Reshaping a nanobody against a YdhG-like protein

Our landmark is an arginine, set on a strand among serine, threonine and aromatic side chains, where it offers a binder both a positive charge and a long flank to lean on. It belongs to our target, a YdhG-like domain-containing protein from Gemmatimonadota.

Target sequence: MIPKVRSYFTSTPPKARAALKQIRAAIRSVAPRAEEAFSYQIPAFKLNGRMLVWYAAFKAHCSLYPMTGAIRRKLARDLKGFEMSKGTVRLPLAKPIPVGLVKKLVKARMAETDR

Starting nanobody: EVQLLESGGGEVQPGGSLRLSCAASGFTLSSYSMSWYRQAPGKQREWVSVIFAEGIRLYAESVKGRFTISRDNAKNTLYLQMSSLRAEDTAVYYCAKSKDPDGIGPFGEVDYWGQGTLVTVKP

Modelled complex:
């Protein structure tokens, strides 16, 4: 964990911090060669020199970026019941972090950036 | 119709201070992620700061500790308080509205841009 990501996690309330740890672990499990980064002052990962994903904590949810049109279409069934916008999916802290969904989002993103 | 009107730019000596304002109309400013960007002559537009709908604030490393983003929800106005200004802060500063309450950077679609206000820090 790079120092800036560690500081971000440390400054985050305990419930949100636990969620961030689960999201980070899910990303690393699917993309073990991805390089940790800190971009736009939030945690991120790069793969093969390209930005792969960003993630951030909010008061009642965590957000995962980017949510492209292609990803939304590919994972439409899996995304049912989650709040989404054009650029992000929101993962509520009131529910367990859907680690399986996070992994699917990262895999879809890897396929997108491999091209 | 959505409008963003920046003001408060001008000339300032190194070490000086300015406060930029961005008056918003046509939407509730506090419902969206709001950002400041800047563009120096001959350079690409770069992100400066964001305030998310819920009030969390983030800053580019180059301005952290010197700039403060804020908003006045009653006036529907976004602010950037700039202090300890340097020659490298010379740029046109733009207010930006995201479509999202938690949008940031290039992966949040900037919905609207202001016209910009020029800040010149004298050598």
């Amino acid at each position: 964990m790079i120092p800036k990501v560690r500081s971000y996690f440390t400054s985050t309330p305990p419930k949100a911090r636990a969620a961030l740890k689960q999201i980070r672990a899910a990303i690393r499990s699917v993309a073990p060669r991805a390089e940790e980064a800190f971009s736009y002052q939030i945690p991120a990962f790069k793969l093969n020199g390209r930005m792969l994903v960003w993630y951030a904590a909010f008061k009642a949810h965590c957000s995962l970026y980017p949510m492209t049109g292609a990803i939304r279409r590919k994972l439409a069934r899996d995304l049912k019941g989650f709040e989404m916008s054009k650029g992000t999916v929101r993962l509520p802290l009131a529910k367990p972090i859907p680690v399986g969904l996070v992994k699917k989002l990262v895999k879809a993103r890897m396929a997108e950036t491999d091209r | 119709e959505v409008q963003l009107l920046e003001s408060g730019g001008g000339e300032v000596q190194p070490g000086g201070s300015l406060r930029l304002s961005c008056a918003a109309s046509g939407f509730t400013l506090s419902s969206y992620s709001m950002s400041w960007y800047r563009q120096a002559p001959g350079k690409q537009r770069e992100w400066v700061s964001v305030i998310f709908a819920e009030g969390i604030r983030l800053y580019a490393e180059s301005v952290k500790g010197r700039f403060t983003i804020s908003r006045d929800n009653a006036k529907n106005t976004l602010y950037l308080q700039m202090s300890s200004l340097r020659a490298e802060d010379t740029a046109v500063y733009y207010c930006a509205k995201s479509k999202d309450p938690d949008g940031i950077g290039p992966f949040g679609e900037v919905d609207y841009w202001g016209q910009g206000t020029l800040v010149t820090v004298k050598p």

Every structure and binding outcome here was computed rather than measured. Numbering runs sequentially along each chain, without an antibody scheme.

In the starting model, the binder's CDR3 loop met that arginine, Arg90, and spread across the target's Tyr40, Trp54 and Tyr65. CDR2 gathered around target Phe58, while the framework reached target Lys4, Tyr40 and Gln41. Each step made one swap in the running best, which at first was this starting design.

1. We begin in CDR2 with I56F, where the binder's isoleucine had rested against target Phe58. The swap made predicted binding far weaker. No reliable pose emerged, so we can only infer that a rigid ring was a poor fit, even with an aromatic neighbor on offer.

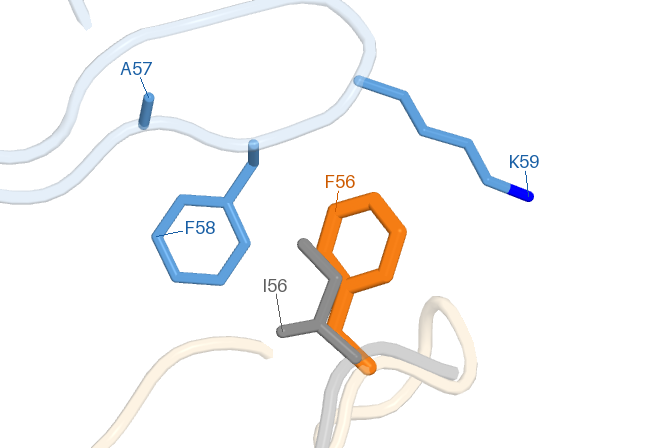
I56F is shown with the old side chain in gray, the new one in orange, and target Ala57, Phe58 and Lys59 in blue. Only one of the repeated predictions is pictured each time, with dashes for its possible hydrogen bonds; the text goes by what most predictions agree on, which may be fewer bonds.

2. P106F replaced a CDR3 proline that lay against target Tyr40. In this variant, the modelled bond with the target was much weaker than in the running best, and the binder's placement was uncertain. Proline restricts the backbone, so the swap may have loosened the loop as well as adding bulk.

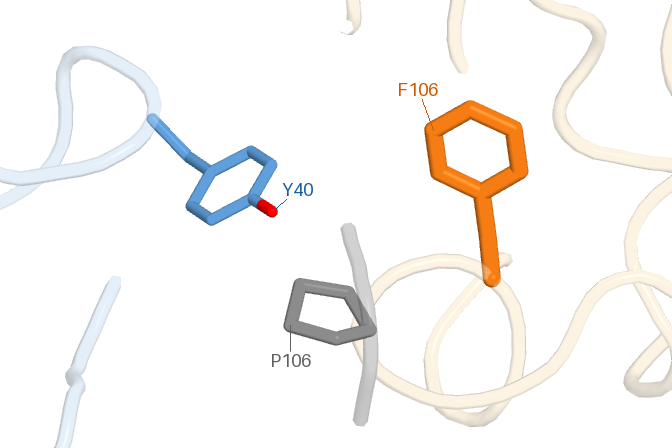
P106F is laid onto the earlier design's pose, beside target Tyr40.

3. Next door, F107I changed a CDR3 residue that touched target Trp54, Tyr65 and Pro66. It was computed to be highly unfavorable for binding, and left no contacts we could trust. Isoleucine branches right beside the backbone, which may have been the wrong shape for this aromatic patch.

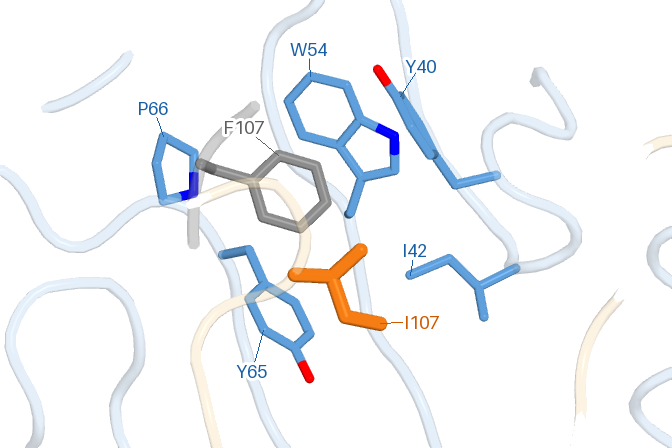
F107I is overlaid on the earlier pose, with target Tyr40, Ile42, Trp54, Tyr65 and Pro66.

4. E54V removed a CDR2 glutamate that leaned on target Phe58 and Lys59 and hydrogen-bonded to the backbone of that lysine. It yielded a binder expected to grip the target far less firmly than the running best. The pose was unresolved, but a valine side chain is short and cannot hydrogen-bond, so both reach and polarity were plausibly missed.

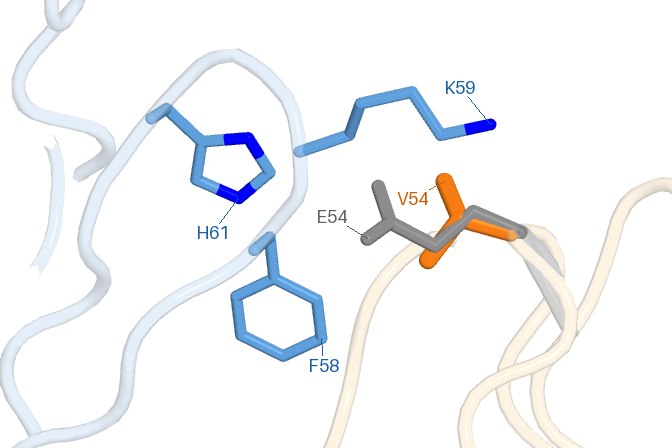
E54V is placed on the earlier pose, near target Phe58, Lys59 and His61.

5. Back in CDR3, I104T altered an isoleucine nestled against target Tyr40 and Tyr65. This made modelled binding much weaker, and the starting design remained the running best. No dependable arrangement was found. A smaller, more polar side chain probably covered those rings less well.

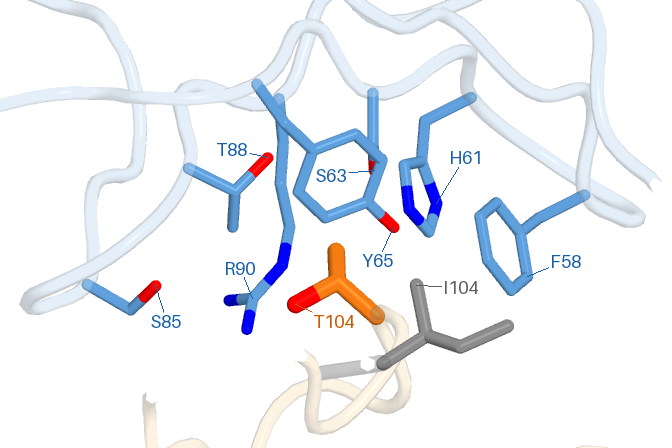
I104T is superimposed on the earlier pose, with target residues including Phe58, Tyr65 and Arg90.

6. I56K returned to the CDR2 isoleucine beside target Phe58. In the I56K variant, the predicted bond with the target was stronger than in the running best, and the swap was carried forward. The lysine gave up the Phe58 contact and hydrogen-bonded to target Tyr8 and the backbone of target Ala57. Elsewhere, binder Lys99 stopped pressing against target Lys86. A slender chain ending in an amine apparently reached polar partners that isoleucine could not use.

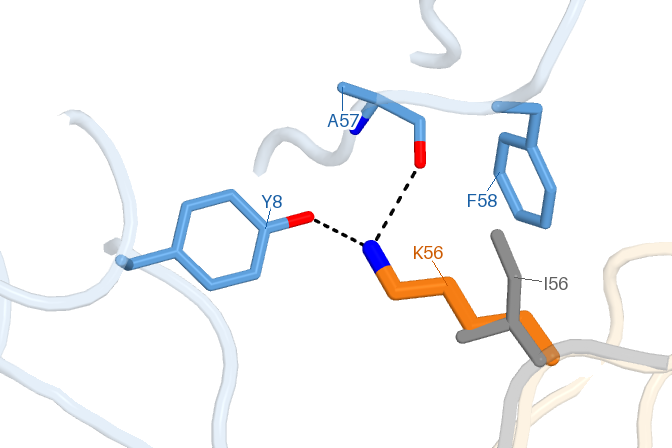
I56K appears with target Tyr8, Ala57 and Phe58.

7. K56R exchanged that lysine, with its links to target Tyr8 and Ala57, for another positive residue. The prediction was strongly unfavorable for binding, with no credible pose. Charge alone was evidently insufficient, and arginine's broad, flat tip may not have fitted where a compact amine did.

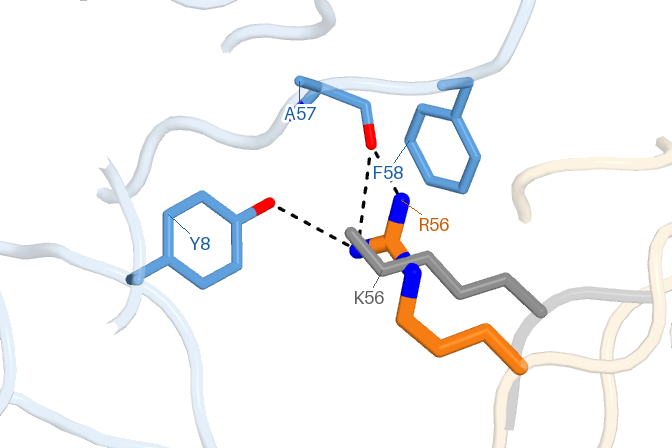
K56R is drawn beside target Tyr8, Ala57 and Phe58.

8. S33A took us to CDR1, to a serine with no lasting contact on the target. The resulting binder was predicted to hold on less firmly than the running best. Binder Trp47 lost its contact with target Gln41, while the backbone of binder Tyr59 gained a hydrogen bond to that glutamine and binder Pro101 settled against target Arg90. These mixed shifts did not explain the result.

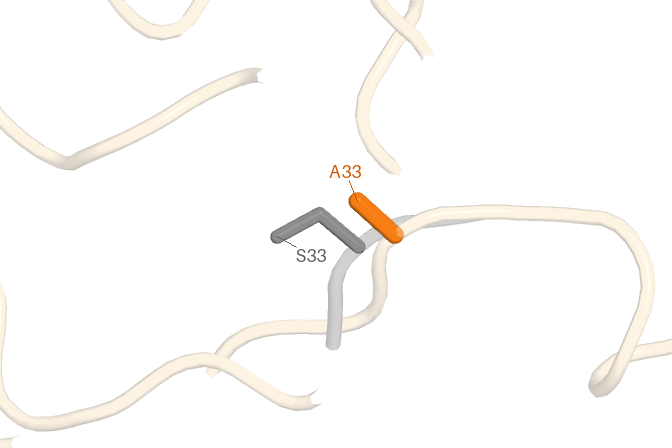
S33A is shown with no target residue near enough to draw.

9. K56Y put tyrosine in place of the CDR2 lysine that bonded to target Tyr8 and the Ala57 backbone. It made computed binding far weaker, and the complex could not be modelled with confidence. Tyrosine can donate a hydrogen bond, so, taken with the phenylalanine result, this suggested that a ring was the wrong shape here.

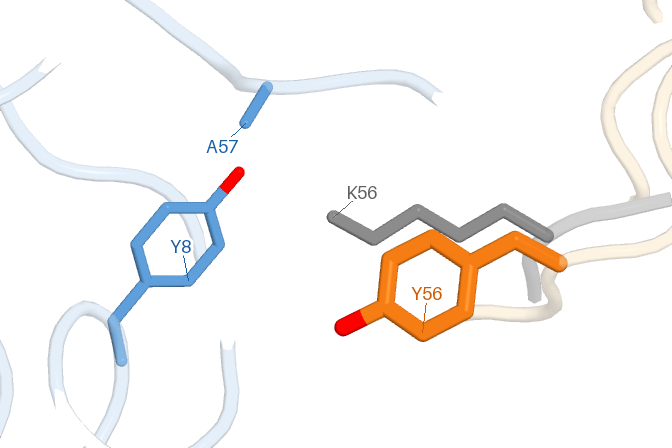
K56Y is seen with target Tyr8 and Ala57.

10. D102L brought us to our landmark. The CDR3 aspartate formed a salt bridge with target Arg90, hydrogen-bonded to target His61 and Ser63, touched Phe58, and bonded through its backbone to Tyr65. With leucine there, the expected bond with the target was far weaker than in the running best. No trustworthy pose remained. Leucine resembles aspartate in outline, but presumably left this polar cluster without a partner.

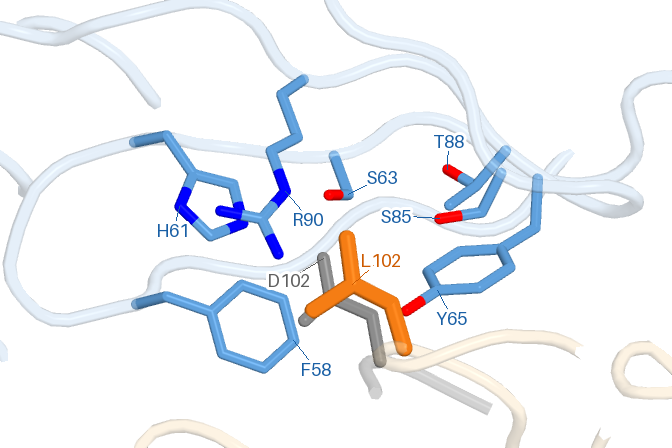
D102L is shown among target residues including His61, Ser63, Tyr65 and Arg90.

11. E54L revisited the CDR2 glutamate that lay along target Phe58 and Lys59 and bonded to the latter's backbone. The swap was predicted to be very unfavorable for binding, and its contacts could not be established. Leucine is longer than valine, yet both fared badly, which pointed to a need for the polar, acidic tip.

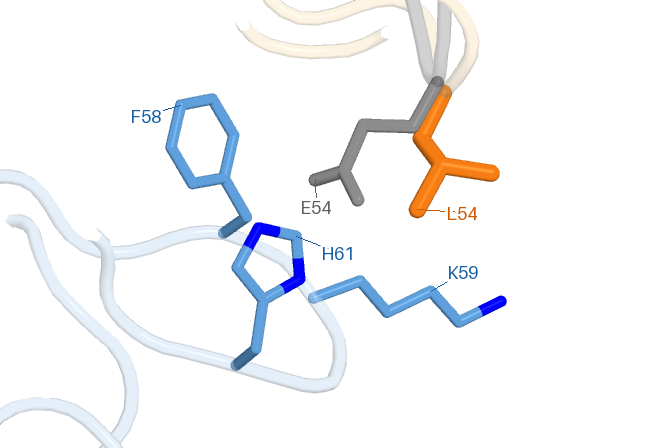
E54L appears beside target Phe58, Lys59 and His61.

12. F107L replaced the CDR3 phenylalanine, which in the running best rested on target Trp54 and Tyr65. It yielded a binder modelled to grip the target more firmly, so it joined I56K in the running best. Leucine kept those contacts and added target Tyr40, while binder Ile104 gained a contact with target Ile42. A ring was therefore dispensable. Leucine branches one carbon farther out than isoleucine, which may be why it fitted where its isomer had not.

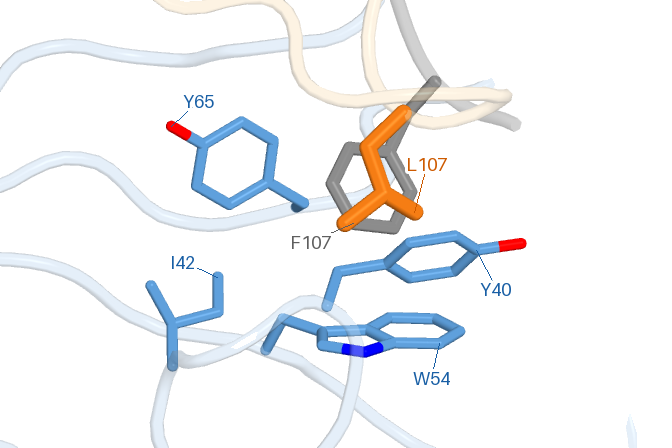
F107L is drawn with target Tyr40, Ile42, Trp54 and Tyr65.

13. L58F enlarged the binder's Leu58, a CDR2 residue lying against target Gln41. The swap made predicted binding weaker. The ring still touched Gln41 and also reached target Ile42, and the backbone of binder Tyr59 gained a hydrogen bond to Gln41. Notice that the contacts grew as the prediction worsened, so they did not account for the loss.

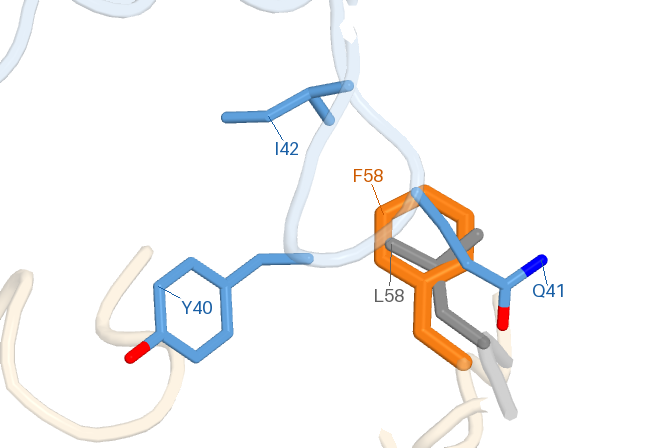
L58F is shown near target Tyr40, Gln41 and Ile42.

14. P101V changed the CDR3 proline that leaned on target Arg90. In this variant, the computed bond with the target was weaker than in the running best. Valine still met the arginine, but binder Trp47 lost its contact with target Gln41. Proline's contribution may have lain in shaping the loop.

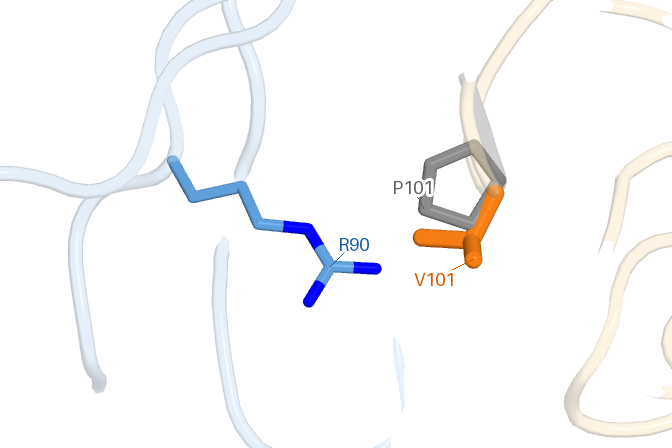
P101V is seen beside target Arg90.

15. E54D shortened the CDR2 glutamate that touched target Phe58 and Lys59 and bonded to the Lys59 backbone. It was modelled as unfavorable for binding, though less severely than the hydrophobic swaps here. Aspartate preserved those contacts and added a hydrogen bond from its own backbone to Lys59, while binder Asp100 gained bonds to the side chain and backbone of target Thr88. The contacts offered no clear cause, though glutamate's extra length perhaps allowed a more relaxed fit.

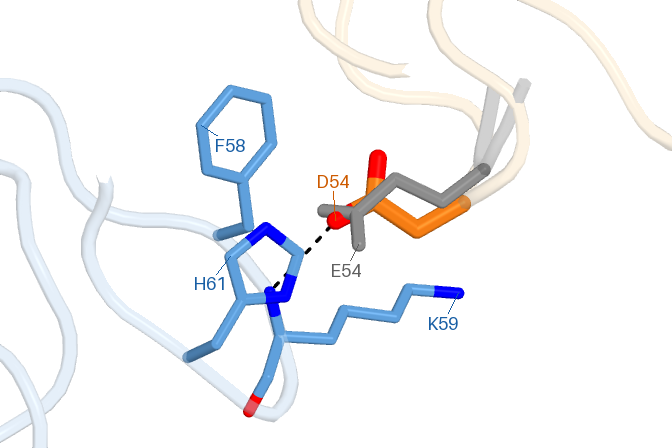
E54D appears with target Phe58, Lys59 and His61.

16. D102M replaced the CDR3 aspartate, which still paired with target Arg90, hydrogen-bonded to His61, Ser63 and Tyr65, and touched Phe58. It yielded a binder predicted to grip far less firmly than the running best, with no well-defined pose. Methionine is more flexible than leucine but likewise uncharged, supporting the inference that this site needed the carboxylate.

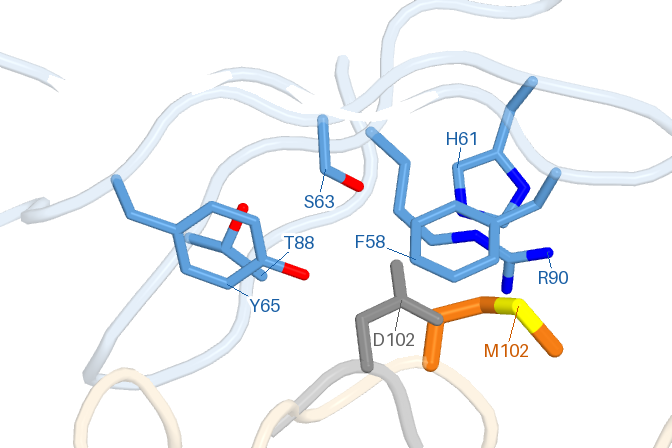
D102M is drawn among target residues including Phe58, His61, Ser63 and Arg90.

17. D100L changed a nearby CDR3 aspartate that touched and hydrogen-bonded to target Ser85. The swap made expected binding weaker. Leucine lay against target Ser85, Gly87 and Thr88, but the hydrogen bond was gone. On this polar stretch, wider nonpolar contact seemed a poor exchange.

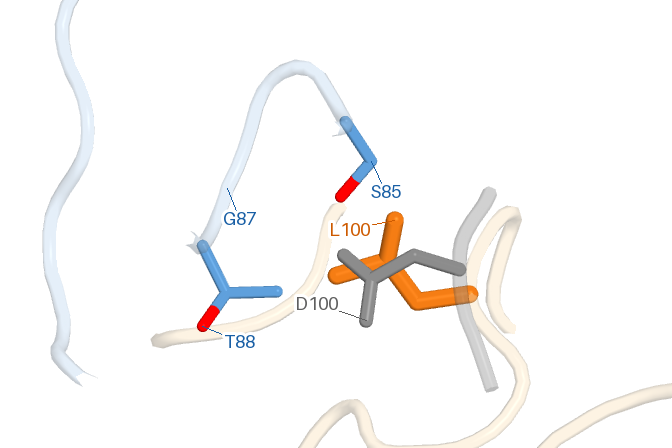
D100L is shown with target Ser85, Gly87 and Thr88.

18. D100E lengthened the same aspartate at target Ser85 while keeping its charge. The variant's modelled bond with the target was weaker than that of the running best. Glutamate retained the Ser85 interactions, touched target Thr88 and bonded to the backbone of target Gly87. Binder Asp102 also settled against target Arg90, and binder Lys99 no longer sat close to the like charge of target Lys86. However, binder Trp47 lost target Gln41, and binder Lys56 lost its bond to the target's Ala57 backbone. The longer side chain may have won local contacts by shifting the binder elsewhere.

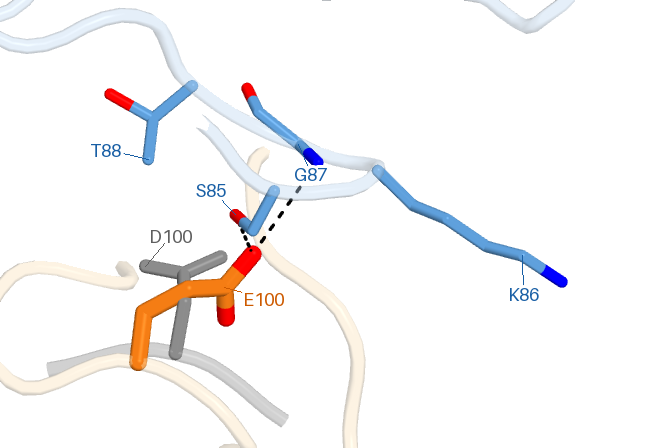
D100E is seen near target Ser85, Lys86, Gly87 and Thr88.

19. P101E put an acid in place of the CDR3 proline resting on target Arg90. The swap was predicted to be unfavorable for binding. Glutamate kept that contact and formed a salt bridge with the arginine, while the backbone of binder Glu54 bonded to target Lys59 and binder Ile104 touched target Tyr65. These gains did not explain the outcome. As with valine, losing proline's restraint on the loop may have cost more.

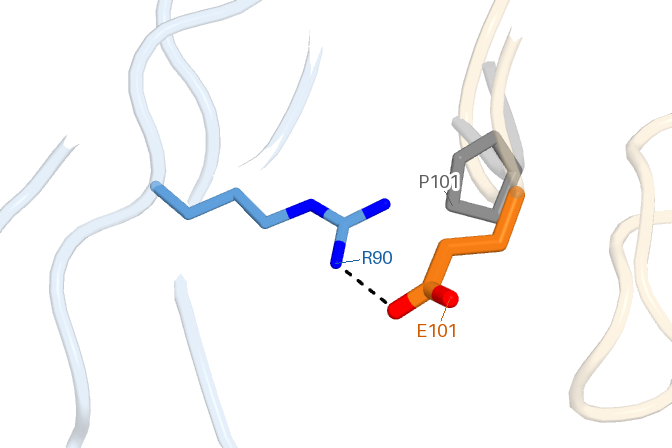
P101E is drawn beside target Arg90.

The best design overall was therefore the one from step 12, carrying I56K and F107L. Its predicted binding was far better than that of the starting design, although confidence in its modelled interface was only moderate.

Final nanobody: EVQLLESGGGEVQPGGSLRLSCAASGFTLSSYSMSWYRQAPGKQREWVSVIFAEGKRLYAESVKGRFTISRDNAKNTLYLQMSSLRAEDTAVYYCAKSKDPDGIGPLGEVDYWGQGTLVTVKP

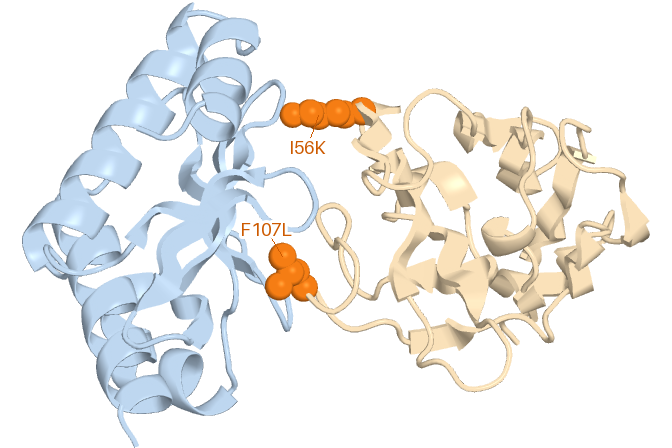
The whole final complex is shown with the target in pale blue, the binder in pale orange, and the side chains that differ from the start as orange spheres.

So what did this target want from a binder? In CDR3, the predictions favored aspartate at 102, facing target Arg90, His61 and Ser63, with proline at 101 and a short acid at 100 beside target Ser85. Over the target's Tyr40, Ile42, Trp54 and Tyr65, they favored nonpolar side chains of particular shapes: isoleucine at 104, proline at 106 and leucine at 107.

In CDR2, they favored glutamate at 54 against target Phe58 and Lys59, lysine at 56 reaching target Tyr8 and the Ala57 backbone, and leucine over phenylalanine at 58. Serine was preferred to alanine at 33 in CDR1, despite having no steady contact. The binder's Trp47, Phe52, Glu61, Lys64 and Glu109 also lined the modelled interface, but were never varied.

The predictions argued against hydrophobic replacements for the acids at 54, 100 and 102, against rings or arginine at 56, and against giving up either of those CDR3 prolines. They also urged care with close chemical relatives, since a small change in length or branching could alter the outcome, and extra contacts alone were no promise of stronger predicted binding.